Engineer: The target is a WG repeat-containing protein from Arcobacteraceae: MGIGNVLEKGNLIYAYDEKNKQLFAKPFNSKNGDKLMGYTNSTVNIKKGNLVYTYDEKGKQINARPA

The starting nanobody, numbered sequentially along its chain, is: EVQLVESGGGLVQAGGSLRLSCAASGFTVSTNIMGWYRQAPGKQRVVVASINRFGITDYANSVKGRFTISRDNAKNTVYLQMNSLKPEDTAVYYCARLNDTLDGNYFSWGQGTQVTVSS

Predicted complex (target, then binder):
Amino acid sequence: MGIGNVLEKGNLIYAYDEKNKQLFAKPFNSKNGDKLMGYTNSTVNIKKGNLVYTYDEKGKQINARPA
Amino acid sequence: EVQLVESGGGLVQAGGSLRLSCAASGFTVSTNIMGWYRQAPGKQRVVVASINRFGITDYANSVKGRFTISRDNAKNTVYLQMNSLKPEDTAVYYCARLNDTLDGNYFSWGQGTQVTVSS
């Protein structure tokens, strides 16, 4: 089941599958400059500080690169 | 009825270790996102660690490398192993069910357990 939506709620960012069931949540604070860079059916990209982290649909970090 | 019961808090010297336990009933921890939060006096309750249904863990930067969240699905229990404790870790620690759906959310909290780290 792939990623269908990604939302910030409180101090977390949640990823949901295509049936709106929660997949994972990550610490996320837009007031500190954290930014959702985008997502696909299989990845979520989040900027934190000087890095962009890529997570798979299970919430496992699969990449990190300079912003 | 959903219940979360924390235990394992106490007074410990800086550099020491504690293991917190969270016994859950009324739901299955392995199918939920579970987390530990803490609240120091006069401050907001903030997330420290979480574990999702796939076993993927996340940590606040202030505790990475020192704290480990885990679970025992047979005992329906979540743990927080706290090593290299510092005075700034002093807080009430809460176990939480963090499940949220797009249509709403289901947050449940325990009563909390006090952790005091002396210098």

Analyst: All structures and effects on binding here are computed predictions, not measurements.

Engineer: The first step is N52I in the binder's CDR2, where the asparagine hydrogen-bonds to the backbone of target K58. Does it improve predicted recognition?

Analyst: No, predicted recognition worsens, and the starting design remains the parent sequence. The variant has no reliable pose, but a likely cause is that isoleucine's side chain cannot make that bond.

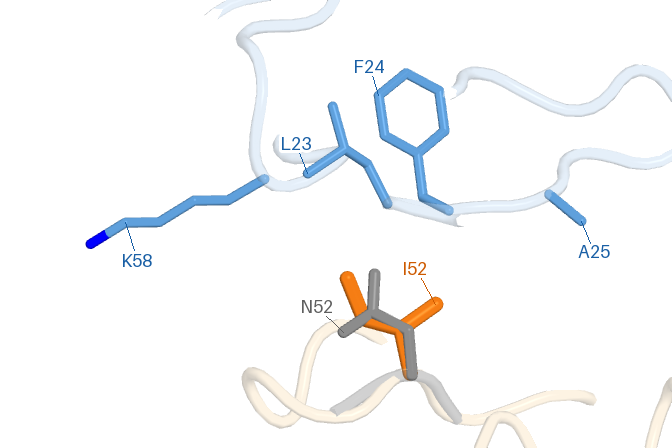
N52I overlaid on the parent's pose near target F24 and K58, with the old side chain gray, the new one orange and target residues blue. In every panel, a dashed line is a polar contact in that particular model; a bond that most other predictions lack is treated as absent in the text.

Engineer: Binder F54, also in CDR2, rests against target K58. Does F54R push predicted affinity up or down?

Analyst: Down, and the binder's placement becomes uncertain. Arginine presumably gives up the ring's packing while bringing a positive charge toward a lysine.

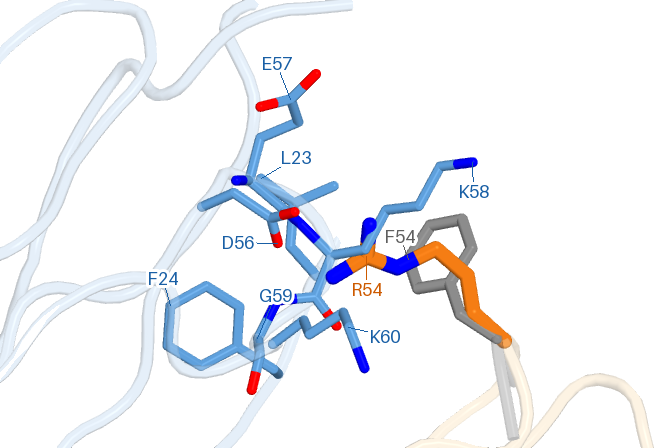
F54R overlaid on the parent's pose near target L23, E57 and K58.

Engineer: In CDR3, L102 lies against target L7, Y16 and N20. With L102A, is modelled binding tightened or loosened?

Analyst: Loosened, by the look of it. No dependable pose emerges, but alanine is probably too short to cover that largely hydrophobic patch.

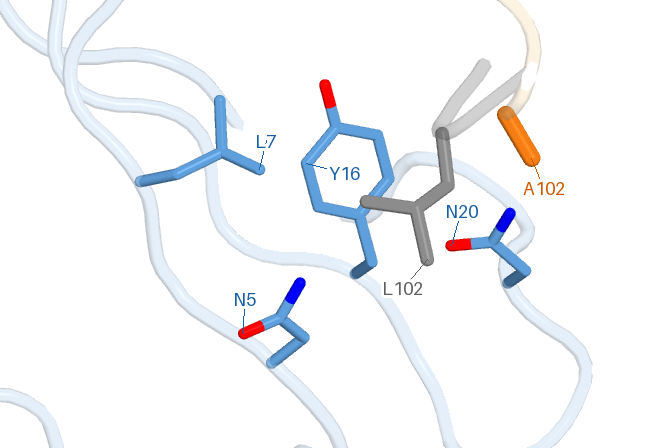
L102A beside target L7, Y16 and N20.

Engineer: D100 in CDR3 forms a salt bridge with target K9, touches Y14, and hydrogen-bonds to Y16 and, through its backbone, Q22. Before I order D100L, is it expected to hurt binding?

Analyst: No, it's predicted to be essentially neutral, so the parent sequence stands. Leucine contacts target L7, K9 and Y14, with backbone hydrogen bonds to Y16 and Q22, and binder N52 now meets target F24. The new packing may offset the lost salt bridge.

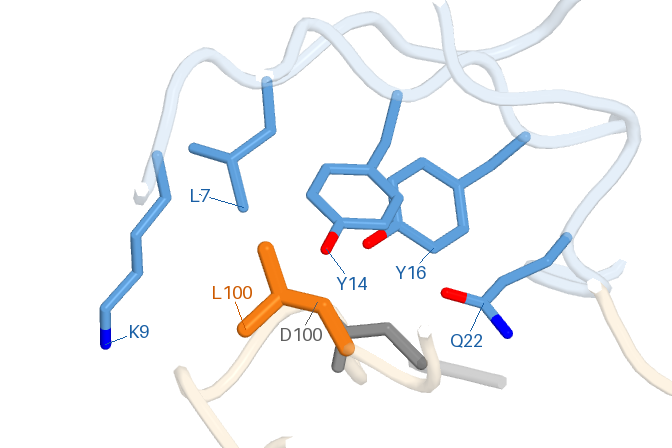
D100L among target L7, K9, Y14, Y16 and Q22.

Engineer: I56 in CDR2 sits against target G59 and K60. Given I56T, would the modelled binder hold on more firmly?

Analyst: Yes, more firmly in the prediction, and I56T enters the parent sequence. Threonine keeps both contacts and adds a hydrogen bond to the backbone of target K58, so its hydroxyl plausibly helps anchor the loop. Elsewhere, binder N52 gains contacts with target L23 and F24, and binder R53 forms a salt bridge with target D17, while binder D100 leaves target Y14.

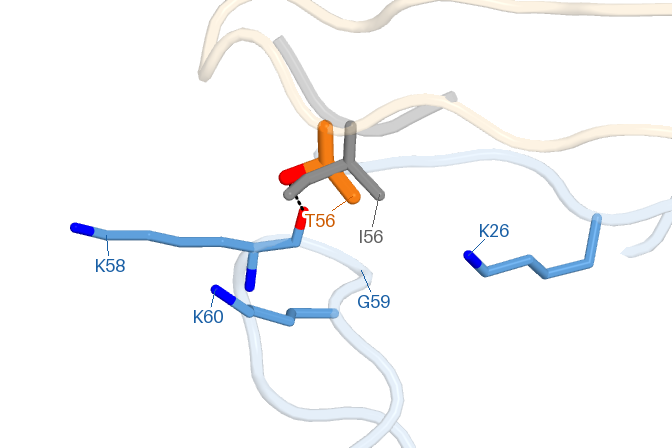
I56T beside target K58, G59 and K60.

Engineer: Binder F54 now touches target L23 as well as K58. Does F54V do anything to predicted binding at all?

Analyst: Yes, it weakens predicted binding greatly, leaving no trustworthy pose. Valine is hydrophobic too, which suggests that the ring's reach or flat shape matters.

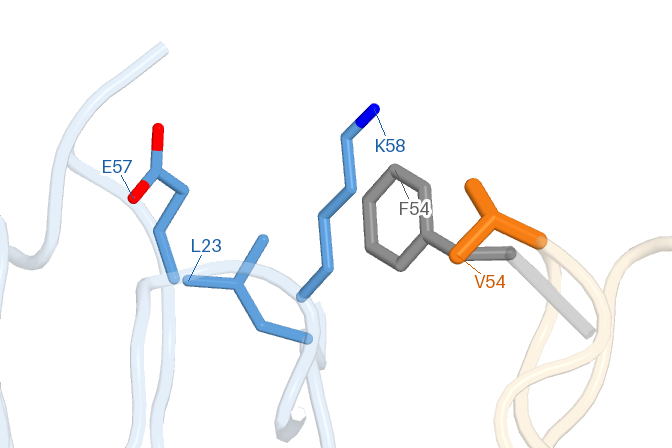
F54V overlaid on the parent's pose near target L23, E57 and K58.

Engineer: I33 in CDR1 nestles against target Q22, F24 and A25. Does I33Y confer better recognition in the prediction?

Analyst: No, predicted recognition is far worse, and the binder cannot be placed with confidence. Tyrosine may be too bulky for the space against this strand.

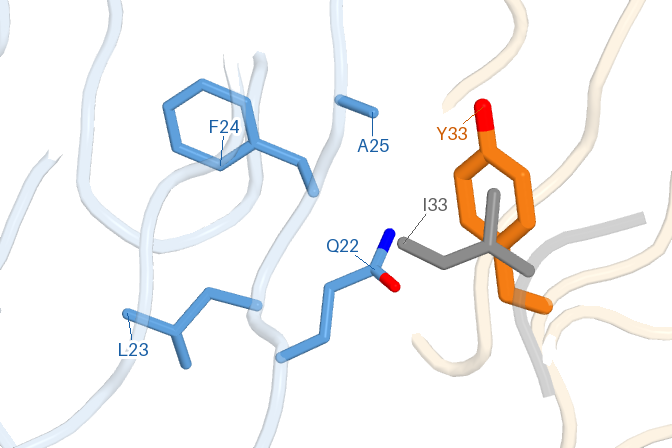
I33Y facing target Q22, F24 and A25.

Engineer: Binder L102 contacts target N5, L7, Y16 and N20, with backbone hydrogen bonds to K9 and N20. In your view, does L102D move computed affinity up or down?

Analyst: Down. There is no convincing pose to inspect, but pressing a carboxylate against leucine and tyrosine would probably cost both hydration and nonpolar contact.

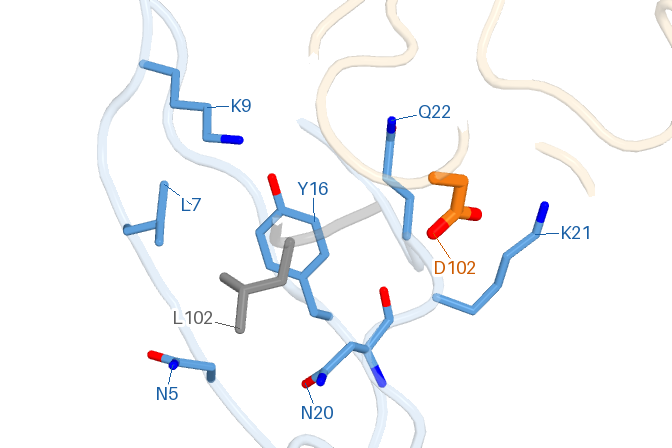
L102D overlaid on the parent's pose near target N5, L7, Y16 and N20.

Engineer: In the current parent sequence, D100 makes only a backbone-to-backbone hydrogen bond with target Q22. Does D100S tighten or loosen predicted binding?

Analyst: It appears to tighten it, and the substitution is carried forward. Serine touches target Y14, hydrogen-bonds to Y16, and makes backbone bonds to Y16 and Q22. Binder T101 gains a backbone bond to target K9, and binder F107 meets target Y14, although binder R53 loses its salt bridge and binder N99 loses its Y14 contact and Q22 bond. A small hydroxyl side chain may fit beside the tyrosines better than a carboxylate.

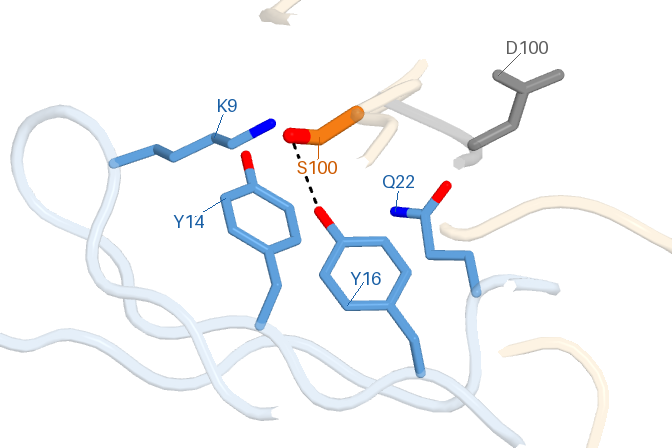
D100S near target K9, Y14, Y16 and Q22, with the earlier binder overlaid on the new pose.

Engineer: T101 in CDR3 bonds through its backbone to target K9 and Y16. Before T101V goes on the order sheet, is it predicted to hurt?

Analyst: Yes, predicted binding suffers. Valine keeps no consistent contact with the target. The lost bonds belong to the backbone, so the effect is probably indirect, perhaps through the loop's shape.

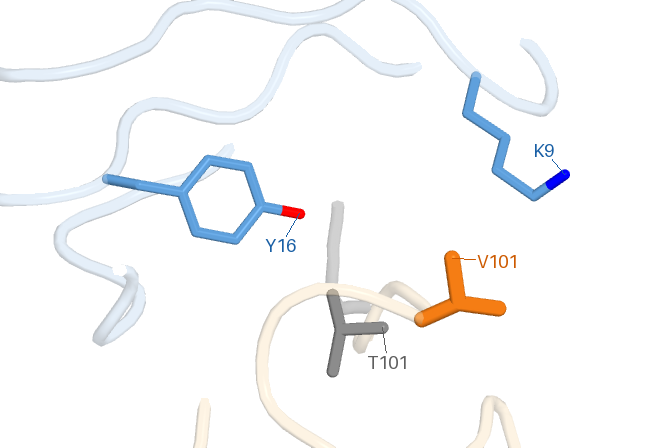
T101V near target K9 and Y16.

Engineer: With S100 in place, binder L102 still covers target N5, L7, Y16 and N20 and makes a backbone bond to K9. Would L102A give a firmer predicted hold in this background?

Analyst: No, a less firm one. Alanine has no lasting target contact, and binder S100 loses its backbone bond to target Y16, though binder R53 regains the salt bridge with target D17. Leucine's bulk seems to help seat this part of CDR3.

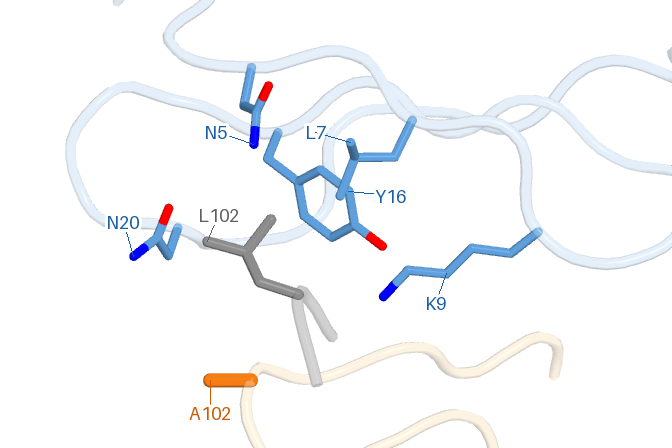
L102A near target N5, L7, K9, Y16 and N20.

Engineer: Binder S100 touches target Y14 and bonds to Y16 and Q22. Does S100G have any effect on modelled binding?

Analyst: Yes, it weakens it. Glycine keeps the backbone bonds but loses the Y14 contact and the side-chain bond to Y16. Binder G104 gains a backbone bond to target K9, while binder L98 loses one to target Q22. Serine apparently offers more than small size, and glycine may also make the loop too flexible.

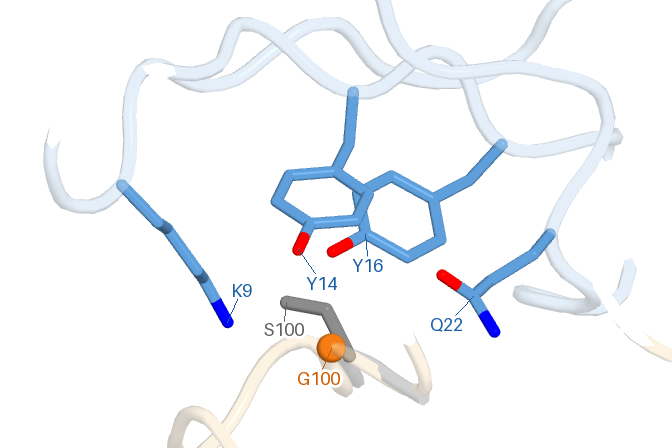
S100G beside target Y14, Y16 and Q22.

Engineer: This step pairs N99R and F107H in CDR3. N99 only grazes target Q22, while F107 leans on target L12 and Y14. Does the pair improve predicted recognition?

Analyst: Yes, predicted recognition improves, and both join the parent sequence. R99 still only brushes Q22, whereas H107 hydrogen-bonds to Y14 in place of the earlier packing. Binder G104 gains a backbone bond to target K9, and binder S100 loses its backbone bond to target Y16. Histidine may suit the tyrosine's hydroxyl, but neither substitution can be credited alone.

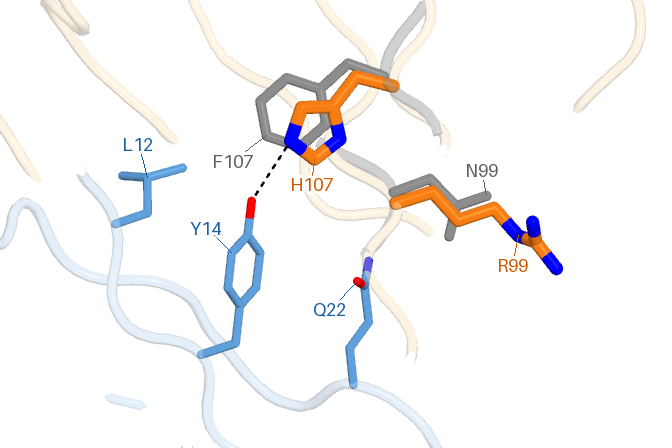
N99R and F107H near target L12, Y14 and Q22.

Engineer: Binder R99 has just that glancing contact with target Q22. Does R99K send expected affinity up or down?

Analyst: Neither direction, it seems, so R99 stays. Lysine hardly reaches Q22 either, and the two positive side chains look interchangeable here.

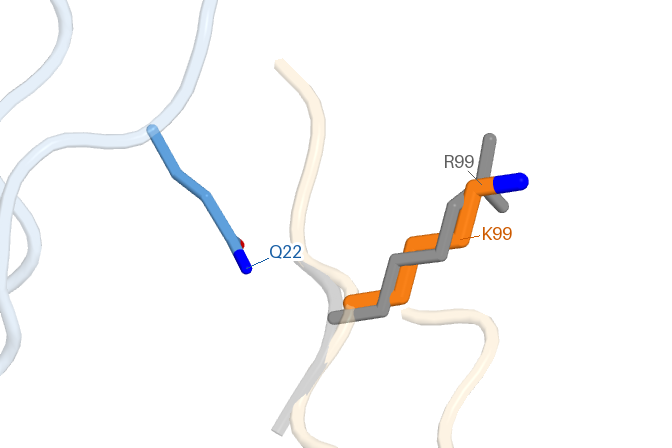
R99K near target Q22.

Engineer: Take R99Q together with S100R. Binder R99 skims target Q22, while S100 touches target Y14 and hydrogen-bonds to K9, Y16 and, by its backbone, Q22. Is modelled binding tightened or loosened?

Analyst: Loosened severely in the prediction, with no credible pose. Arginine at 100 could crowd the tyrosines and repel target K9, but its effect cannot be separated from that of R99Q.

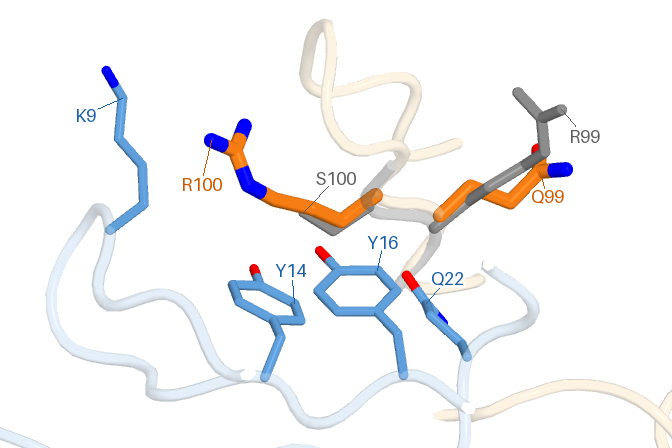
R99Q and S100R near target K9, Y14, Y16 and Q22.

Engineer: Binder F54 still lies against target L23 and K58. Before I order F54E, is it expected to harm binding?

Analyst: Yes, predicted binding suffers badly, and the pose is unresolved. Glutamate might seem a natural partner for K58, but as with arginine and valine, losing the ring's packing is the likely problem.

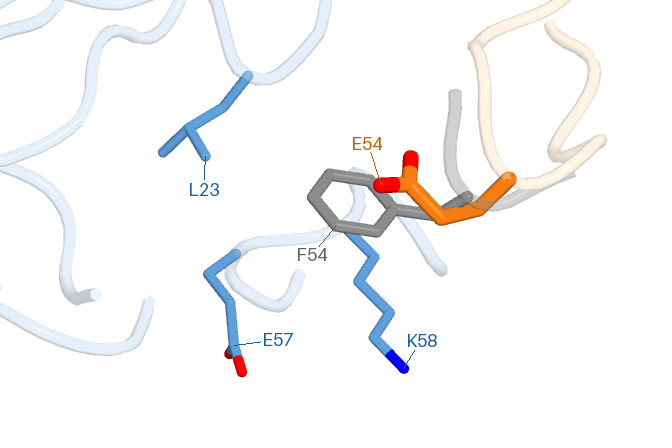
F54E beside target L23, E57 and K58.

Engineer: Which design comes out best overall?

Analyst: The one carrying I56T, N99R, D100S and F107H. Its predicted binding is far better than the starting design's, with moderate confidence in the modelled interface.

Its sequence is: EVQLVESGGGLVQAGGSLRLSCAASGFTVSTNIMGWYRQAPGKQRVVVASINRFGTTDYANSVKGRFTISRDNAKNTVYLQMNSLKPEDTAVYYCARLRSTLDGNYHSWGQGTQVTVSS

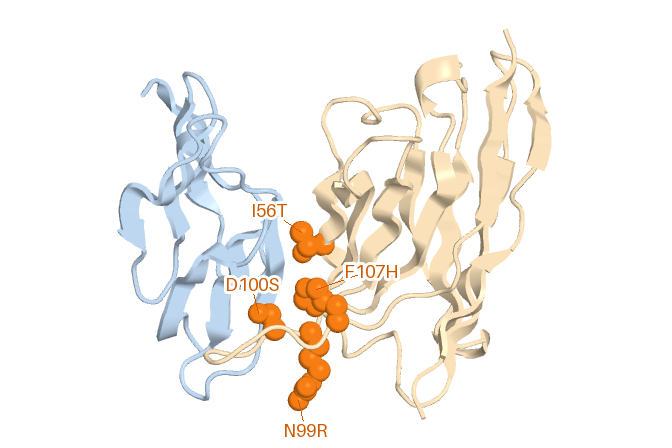
The whole final complex, with the target pale blue, the binder pale orange and the side chains changed from the start as orange spheres.

Engineer: What does this target want from a binder?

Analyst: The predictions favor nonpolar packing at three binder positions: an aromatic ring at 54 against target L23 and K58, leucine at 102 over target N5, L7, Y16 and N20, and a moderately sized isoleucine at 33 against target Q22 and F24.

Around these, they favor compact hydrogen-bonding side chains: binder N52 and T56 for the backbone of target K58, and binder S100 for target K9 and Y16. Threonine is preferred to valine at 101, whose backbone bonds to target K9. Binder H107 bonds to target Y14, though its support comes only from a paired substitution, and position 99 accepts arginine or lysine. Binder D58 forms a salt bridge with target K26, but no step tests it.

The predictions argue against removing the ring at 54, shortening or charging 102, putting a bulky ring at 33, or giving up the polar group at 52. At 100, they disfavor glycine and possibly arginine.